Mutating a helical minibinder against a bacterial diguanylate cyclase

The starting design is a 66-residue minibinder that lays two helices against a bacterial diguanylate cyclase. All structures and binding effects described here come from computation rather than measurement.

Target sequence: MLARQAHTDPLTGVGNRRHFFEEAARELSRSRRNDKPLAMLMLDIDRFKGINDAYGHDAGDAVLRALCATSLATVRTIDVFARIGGEEFAVLLPETAVKEAEPVAERLRARLAVTPVDLPGGKSVSFTVSVGVSAMRPGEDSCEEILKRADKALYEAKAAGRNRVHISNE

Starting design: NEERERLEELQRQIEELKRQMDEAMQSASNGTMSPSEREEAIASLFKELREVQMEYRRLQREMDDN

A model of the two together, with the target as the first chain:
């Protein structure tokens, strides 16, 4: 059935970009209606090309799957976790202000950093992520702009040395 | 109502699967499982967790739309 392919990532089975923005639009509308906060995270795997170059694309795929398993086990039921690019992931945090989103982002970063990825042949690899955090501004109605601020914060995390969380400027 | 009760049951299943996944991940750090056994356990739990979470969101969307 094409409906599953339209909303899920075929490699990892988590929600895809379309799923993320559809859920984000619904939660943004709810947040505005109920005067509740909303936050977003943008995650990117540090030096992912290096992992693929060193261990092959099957290893990169294993890293992607491990990232998804750990992340889904970490976030709340109401949170939305999705793969929005090749090595890029987004998290939607309903009813979450920036001060509450920061510890969630740090918990994800820390747990992923200690998650071993078992490869064929008995080898193991580790990885880290950089994370950008943003929150809905008063009166805001654009999920794309919220995520864009998280993406900019993610860029700052990478520039600062990777394997860290950066909070978007208001 | 019955739809709300089902939603709550799915949520309980999700929390239980998360607990089991955390245990499987901890077994690696304390040496309880081989890497192969751990990977299989985590993959199985992840697949089930993903399916239950997708059902939870599908039901929630239907309840919101109606």
């Amino acid at each position: 059935m094409l409906a599953r392919q339209a909303h899920t990532d075929p490699l990892t089975g988590v929600g895809n970009r379309r799923h993320f923005f559809e859920e984000a639009a619904r939660e943004l509308s709810r947040s505005r209606r109920n005067d509740k906060p909303l936050a977003m995270l943008m995650l990117d795997i540090d030096r992912f090309k290096g992992i693929n170059d060193a261990y092959g694309h099957d290893a990169g795929d294993a890293v992607l799957r491990a990232l998804c398993a750990t992340s889904l086990a970490t976030v709340r039921t109401i949170d939305v976790f999705a793969r929005i690019g090749g090595e890029e992931f987004a998290v939607l945090l309903p009813e979450t202000a920036v001060k509450e989103a920061e510890p969630v982002a740090e918990r994800l970063r820390a747990r992923l950093a200690v998650t071993p990825v078992d490869l064929p042949g008995g080898k193991s690899v580790s990885f880290t992520v950089s994370v950008g955090v943003s929150a809905m501004r008063p009166g805001e109605d654009s999920c794309e702009e919220i995520l864009k601020r998280a993406d900019k914060a993610l860029y700052e995390a990478k520039a600062a040395g990777r394997n860290r969380v950066h909070i978007s400027n208001e | 109502n019955e739809e709300r009760e089902r939603l709550e049951e799915l949520q309980r299943q999700i929390e239980e699967l998360k607990r089991q996944m955390d245990e499987a991940m901890q077994s690696a750090s304390n040496g309880t499982m081989s890497p192969s056994e751990r990977e299989e356990a985590i993959a199985s739990l992840f697949k089930e967790l993903r399916e239950v979470q997708m059902e939870y969101r599908r039901l929630q969307r239907e309840m919101d739309d109606n």

The binder's first helix runs along target Thr77, Ala73 and Ala69. Its second helix sets Phe46 against a hydrophobic patch and ends in charged residues that pair with target Glu23, Arg26 and Arg30. Each mutant is compared with the parent sequence, meaning the best design so far. Mutations always refer to binder residues.

What happens with Gln11Asp/Glu39Asp? The pair is predicted to boost binding and becomes the parent sequence. In the first helix, Gln11 only rested against target Thr77, whereas Asp11 hydrogen-bonds to it. In the second, Glu39 had no lasting partner, whereas Asp39 forms a salt bridge with target Arg65. Either new bond could account for the gain.

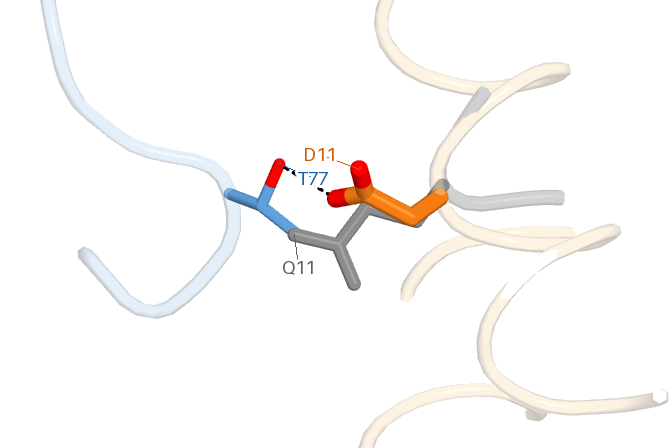
Gln11Asp beside target Thr77, with the old side chain gray, the new one orange and target residues blue. Only one of the repeated predictions is pictured each time, with dashes for its possible hydrogen bonds; a bond that most other predictions lack is treated as absent in the text.

How does Ser29Tyr/Arg50Glu fare? It is predicted to diminish binding. Tyr29 keeps the backbone hydrogen bond to target Asp118 and adds contact with Pro116. In the second helix, Arg50 touched target Thr8 and hydrogen-bonded to His19 and the backbone of His7, but Glu50 merely grazes Gly13. Those lost bonds are a plausible cause, though the mutations are not separated.

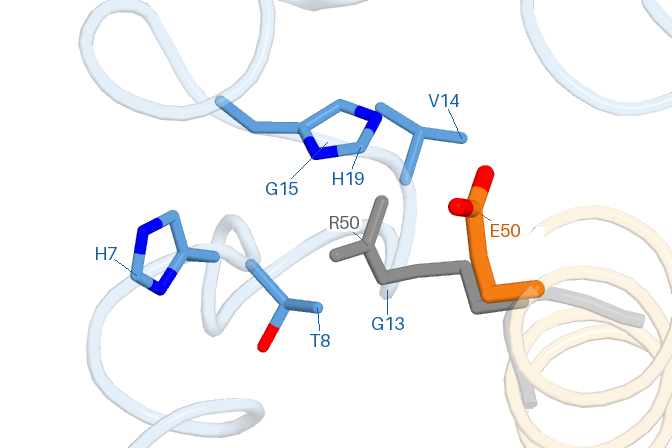
Arg50Glu near target His7, Thr8, Gly13 and His19.

What does Arg61Lys do? Predicted binding drops sharply, and the binder can no longer be placed reliably. Arg61, late in the second helix, formed a salt bridge with target Glu23 while lying against Arg26. Lysine keeps the charge, so arginine's reach and broad guanidinium group probably matter.

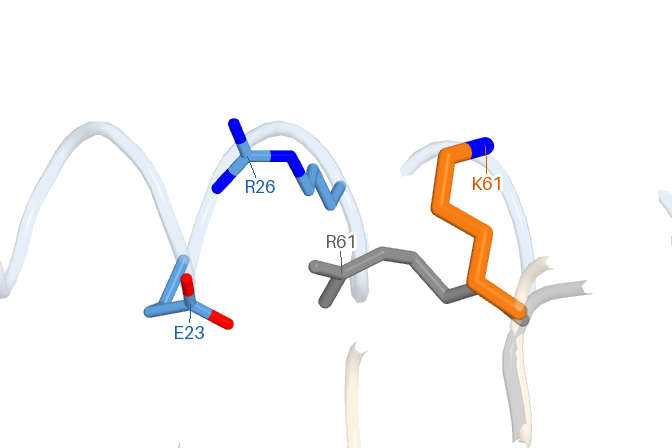
Arg61Lys, laid onto the earlier design's pose, with target Glu23 and Arg26.

And Asp64Ile, near the end of that helix? This is predicted to diminish binding greatly, leaving the pose uncertain. Asp64 paired with target Arg30, and a hydrophobic side chain cannot form that salt bridge.

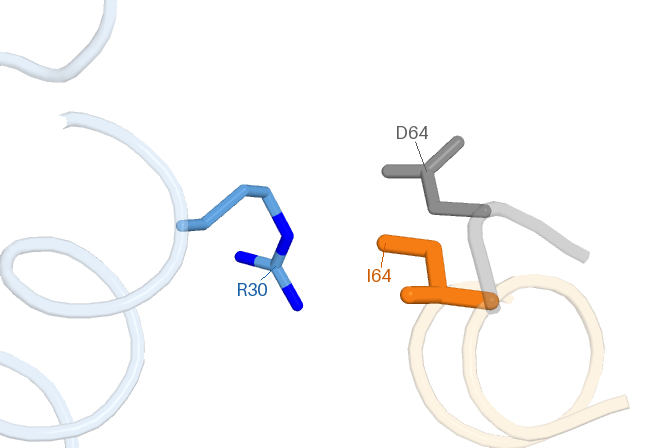
Asp64Ile beside target Arg30.

What comes of Pro35Ile, at the start of the second helix? Binding is expected to weaken, and no dependable pose emerges. Pro35 nestled against target Asp118, Leu119 and Pro120. Its compact ring may both fit this spot and help start the helix.

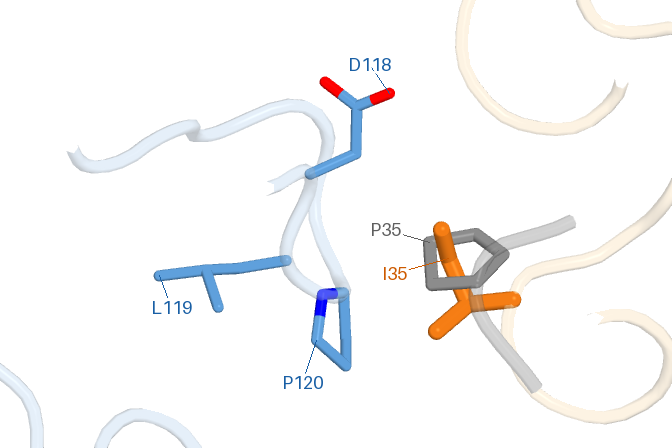
Pro35Ile near target Asp118, Leu119 and Pro120.

How about Arg57Ile, in the second helix? The prediction is a large loss of binding, with no trustworthy placement. Arg57 donated a hydrogen bond to the backbone of target Asp79, which isoleucine's short, nonpolar side chain cannot do.

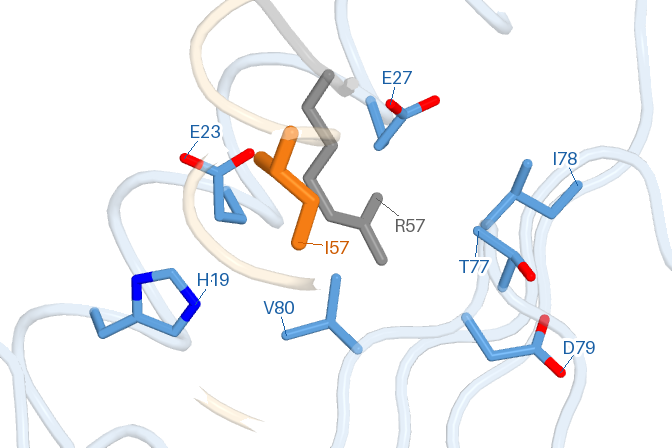
Arg57Ile among target Glu23, Glu27, Asp79 and Val80.

What is the effect of Asp22Thr/Arg38Ile? Predicted binding is essentially unchanged, and the parent sequence stays. Asp22 had a salt bridge with target Arg111, and Arg38 a hydrogen bond to the backbone of Asp118. Neither replacement finds a steady partner. These bonds may be dispensable, or offset by new contacts such as a salt bridge from binder Arg57 to target Glu23.

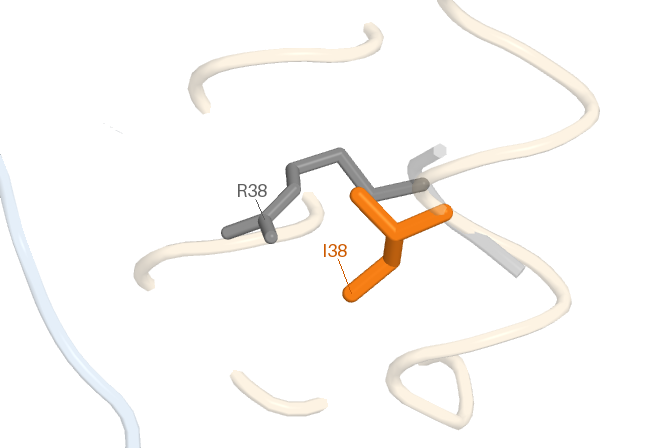
Arg38Ile, with the old binder laid onto the new pose and no target residue near enough to draw.

What follows from Phe46Ser, midway along the second helix? It is predicted to boost binding and is carried forward. Phe46 touched target Thr12, Val14, Cys68, Ala69 and Leu72, while Ser46 sits against Gly13. Elsewhere, binder Ser29 gains a hydrogen bond to target Asp118, and Ile42 reaches Arg65. Giving up hydrophobic contact usually costs something, so perhaps the ring kept the helix from settling.

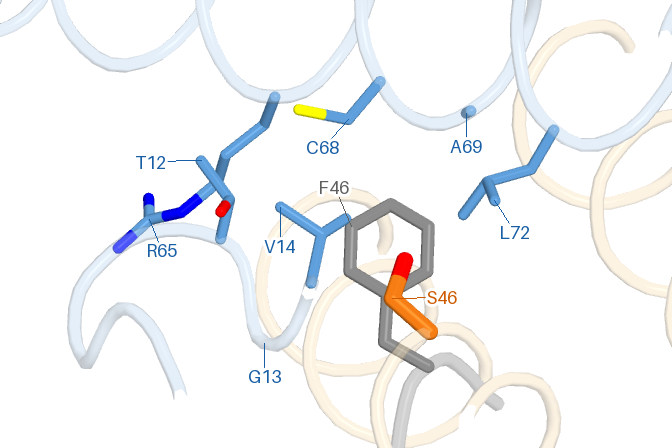
Phe46Ser among target Thr12, Gly13, Val14, Cys68, Ala69 and Leu72.

How does Ser29Ile behave? Modelled binding declines. Ser29, at the end of the first helix, hydrogen-bonded to target Asp118 through both backbone and side chain, whereas Ile29 only brushes it. A small hydroxyl group seems better suited to this acidic neighbor.

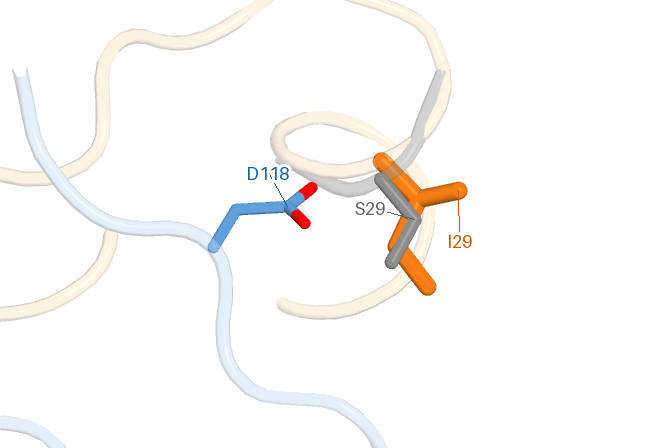
Ser29Ile beside target Asp118.

What about Gln53Arg, in the second helix? This mutation is predicted to boost binding greatly and joins the parent sequence. Gln53 only skimmed the target. Arg53 lies against target Thr77 and hydrogen-bonds to the backbone of Leu72, Val75 and Arg76. Its length and multiple donors probably let it satisfy carbonyl oxygens where the target's helix gives way to a loop.

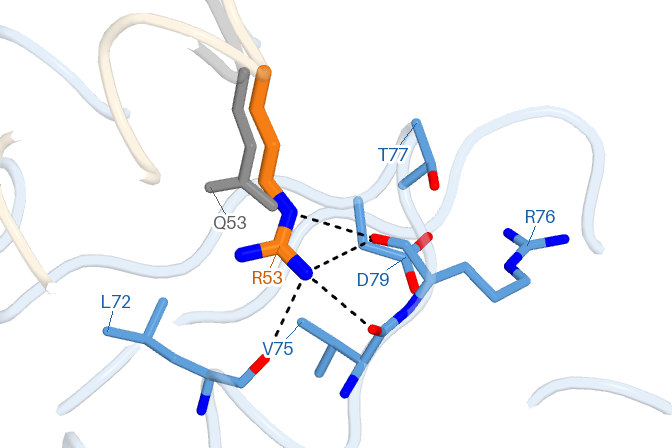
Gln53Arg with target Leu72, Val75, Arg76, Thr77 and Asp79.

Where does Lys18Gln/Arg53Tyr lead? Predicted binding falls steeply, and the pose becomes unreliable. In the first helix, Lys18 touched target Ala73 and hydrogen-bonded to the backbone of Val75, which Arg53 also held. Both positive donors to this loop go at once, so their shares of the loss are unknown.

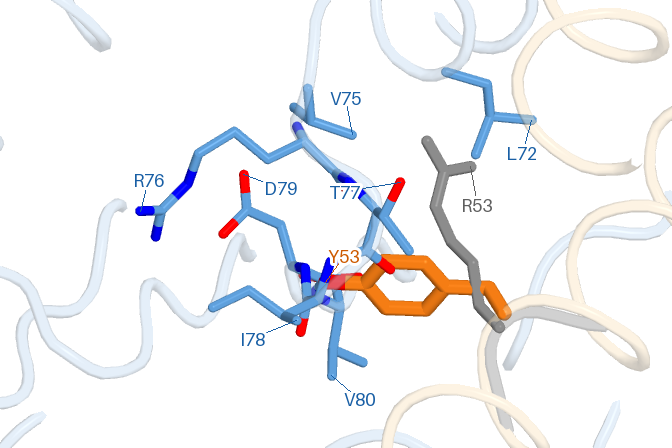
Arg53Tyr, laid onto the earlier design's pose, near target Leu72, Val75, Arg76 and Thr77.

What does Ser46Tyr bring? It is predicted to diminish binding substantially. In the current parent sequence, Ser46 hydrogen-bonds to the backbone of target Thr12 and touches Gly13 and Val14. Tyr46 keeps that bond and reaches Cys68, Ala69 and Leu72, but binder Met21, Met25 and Ser29 each lose a contact. The ring may push the first helix out of place.

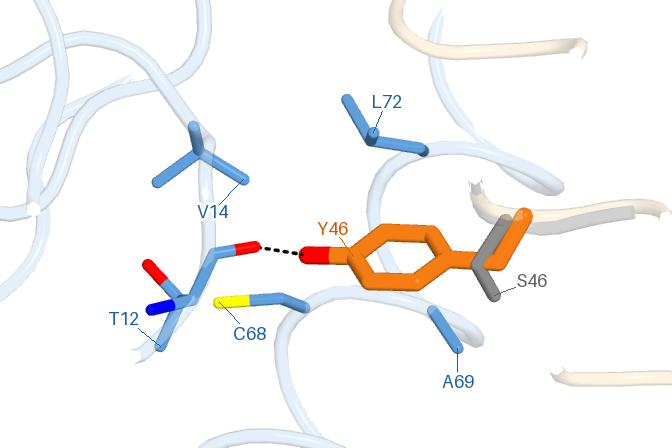
Ser46Tyr, with the old binder laid onto the new pose, among target Thr12, Val14, Cys68, Ala69 and Leu72.

And Ser46Gln? Here too, the computed loss of binding is large. Gln46 reaches target Leu72 but gives up serine's contacts with Thr12, Gly13 and Val14, while binder Ser29 and Arg38 each lose a hydrogen bond to Asp118. Serine outperforms all three larger residues seen here, suggesting that space is tight.

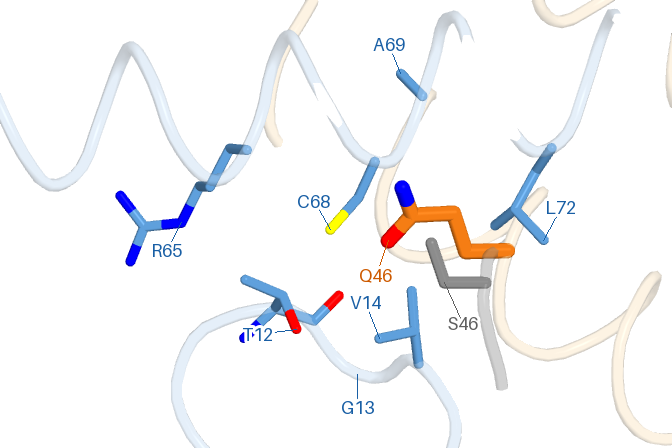
Ser46Gln near target Thr12, Gly13, Val14 and Leu72.

How does Ile42Lys turn out? It is predicted to diminish binding. Ile42, in the second helix, rested on target Ala69. Lys42 also touches Arg65, bringing like charges together, which may be unfavorable. Binder Asp11 and Lys18 also lose their hydrogen bonds to target Thr77 and Val75.

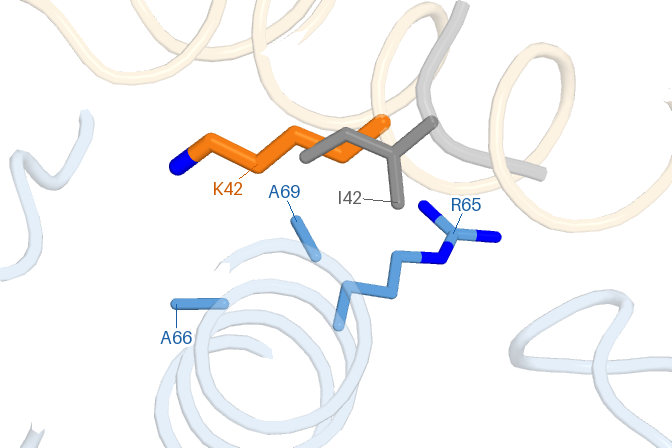
Ile42Lys beside target Arg65, Ala66 and Ala69.

What does Pro35Met change? Binding is expected to be much weaker. Pro35 touched target Pro120 in this parent sequence, while Met35 lies against Asp118 and Leu119. That exchange hardly explains so large a loss, but as with isoleucine, proline's backbone shape may be missed.

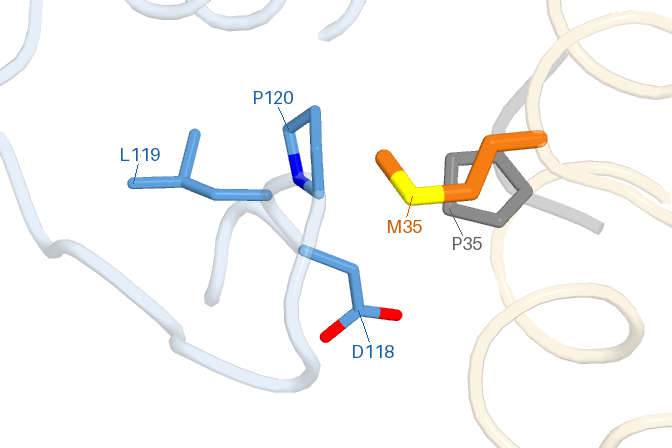
Pro35Met near target Asp118, Leu119 and Pro120.

How does Lys18Pro/Gln60Glu compare? The pair is predicted to diminish binding severely. Pro18 still touches target Ala73 but loses the hydrogen bond to Val75. Gln60 lay against target Arg30, whereas Glu60 just grazes Ile78. A mid-helix proline could distort the first helix, consistent with contacts lost by binder Met21 and Met25, though Glu60 may contribute.

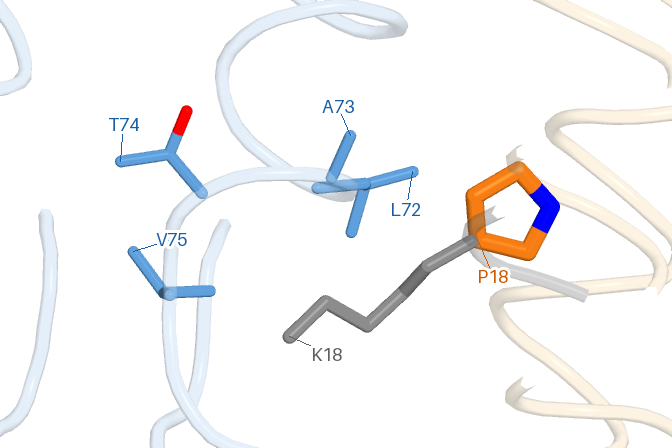
Lys18Pro beside target Leu72, Ala73, Thr74 and Val75.

What results from Ile42Phe/Arg50Asp? Modelled binding is far weaker. Phe42 extends isoleucine's contact with target Ala69 to Arg65 and Ala66. Arg50 lay against target Thr8 and His19, but Asp50 makes only glancing contacts. Binder Asp11 and Lys18 again lose hydrogen bonds. Added bulk, the charge reversal or both could be responsible.

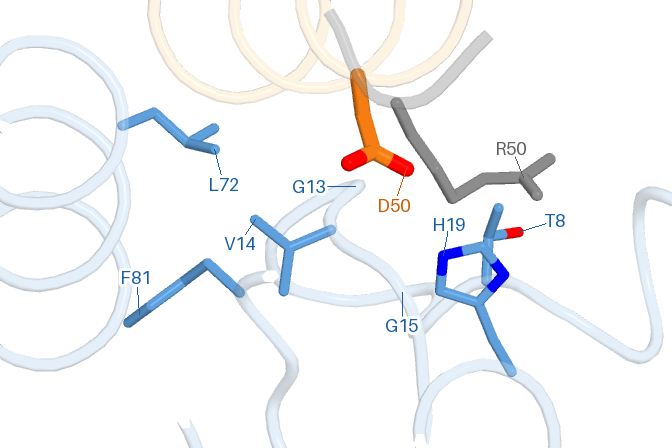
Arg50Asp near target Thr8, Gly13, Val14 and His19.

What happens with Ile14Val, in the first helix? It is predicted to boost binding and enters the parent sequence. Both side chains touch target Thr77, and binder Met25 shifts from target Ala66 to Thr70. Binder Ser29 and Pro35 each lose a contact, so the contacts offer no clear explanation.

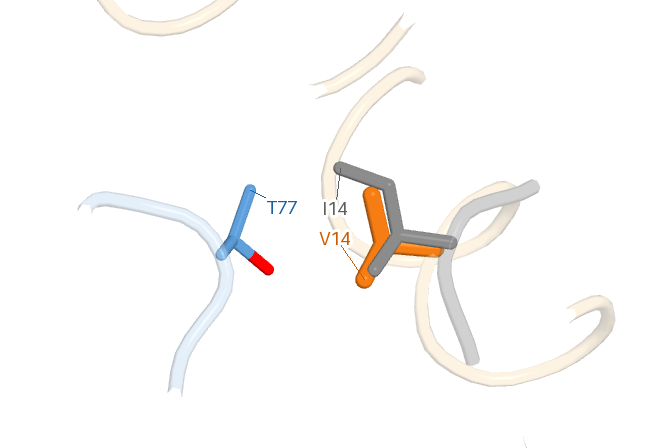
Ile14Val beside target Thr77.

What does Lys47Gln do in the second helix? Predicted binding stays about level, so the mutation is not kept. Lys47 sat near the like-charged target Arg4, while neutral Gln47 touches Gly13. Any repulsion here seems to cost little.

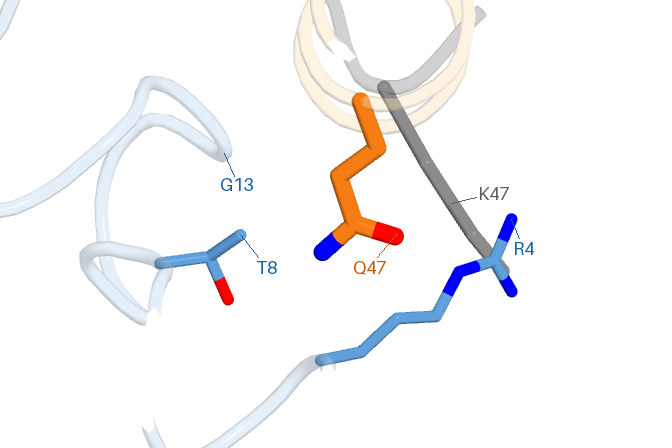
Lys47Gln near target Arg4, Thr8 and Gly13.

The best design carries Gln11Asp/Ile14Val/Glu39Asp/Phe46Ser/Gln53Arg. It is predicted to bind far better than the starting design, and its interface is modelled with confidence.

Final design: NEERERLEELDRQVEELKRQMDEAMQSASNGTMSPSERDEAIASLSKELREVRMEYRRLQREMDDN

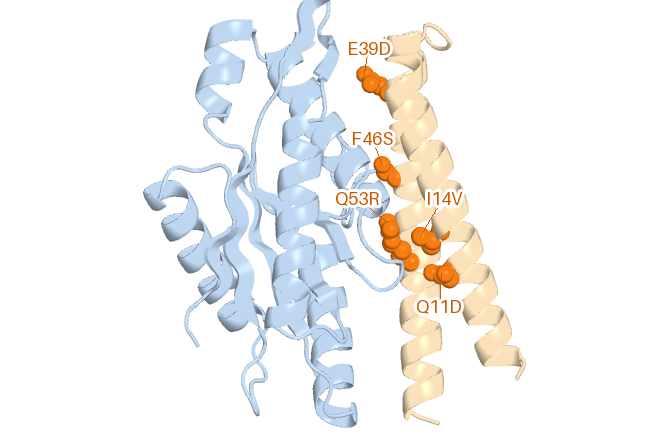
The final complex, with the target pale blue, the binder pale orange and side chains that differ from the start shown as orange spheres.

For this target, the predictions favor long, positive hydrogen-bond donors facing the backbone from target Leu72 to Asp79. Binder Arg53 gives the clearest gain, with Arg57 and probably Lys18 in support. They also favor matching the charges on the neighboring target helix, with binder Arg61 toward target Glu23 or Glu27 and binder Asp64 toward target Arg30.

Elsewhere, the favored binder side chains are compact: serine at 29 and 46, proline at 35, valine at 14 and isoleucine at 42. Aspartates at 11 and 39, facing target Thr77 and Arg65, are favored as a pair. Binder positions 22, 38 and 47 appear more tolerant.

The predictions argue against larger residues at binder positions 35 and 46, isoleucine at 29, 57 or 64, and lysine at 42 or 61. Acids at 50, tyrosine at 53 and proline at 18 also look unfavorable, although each appears only alongside another mutation.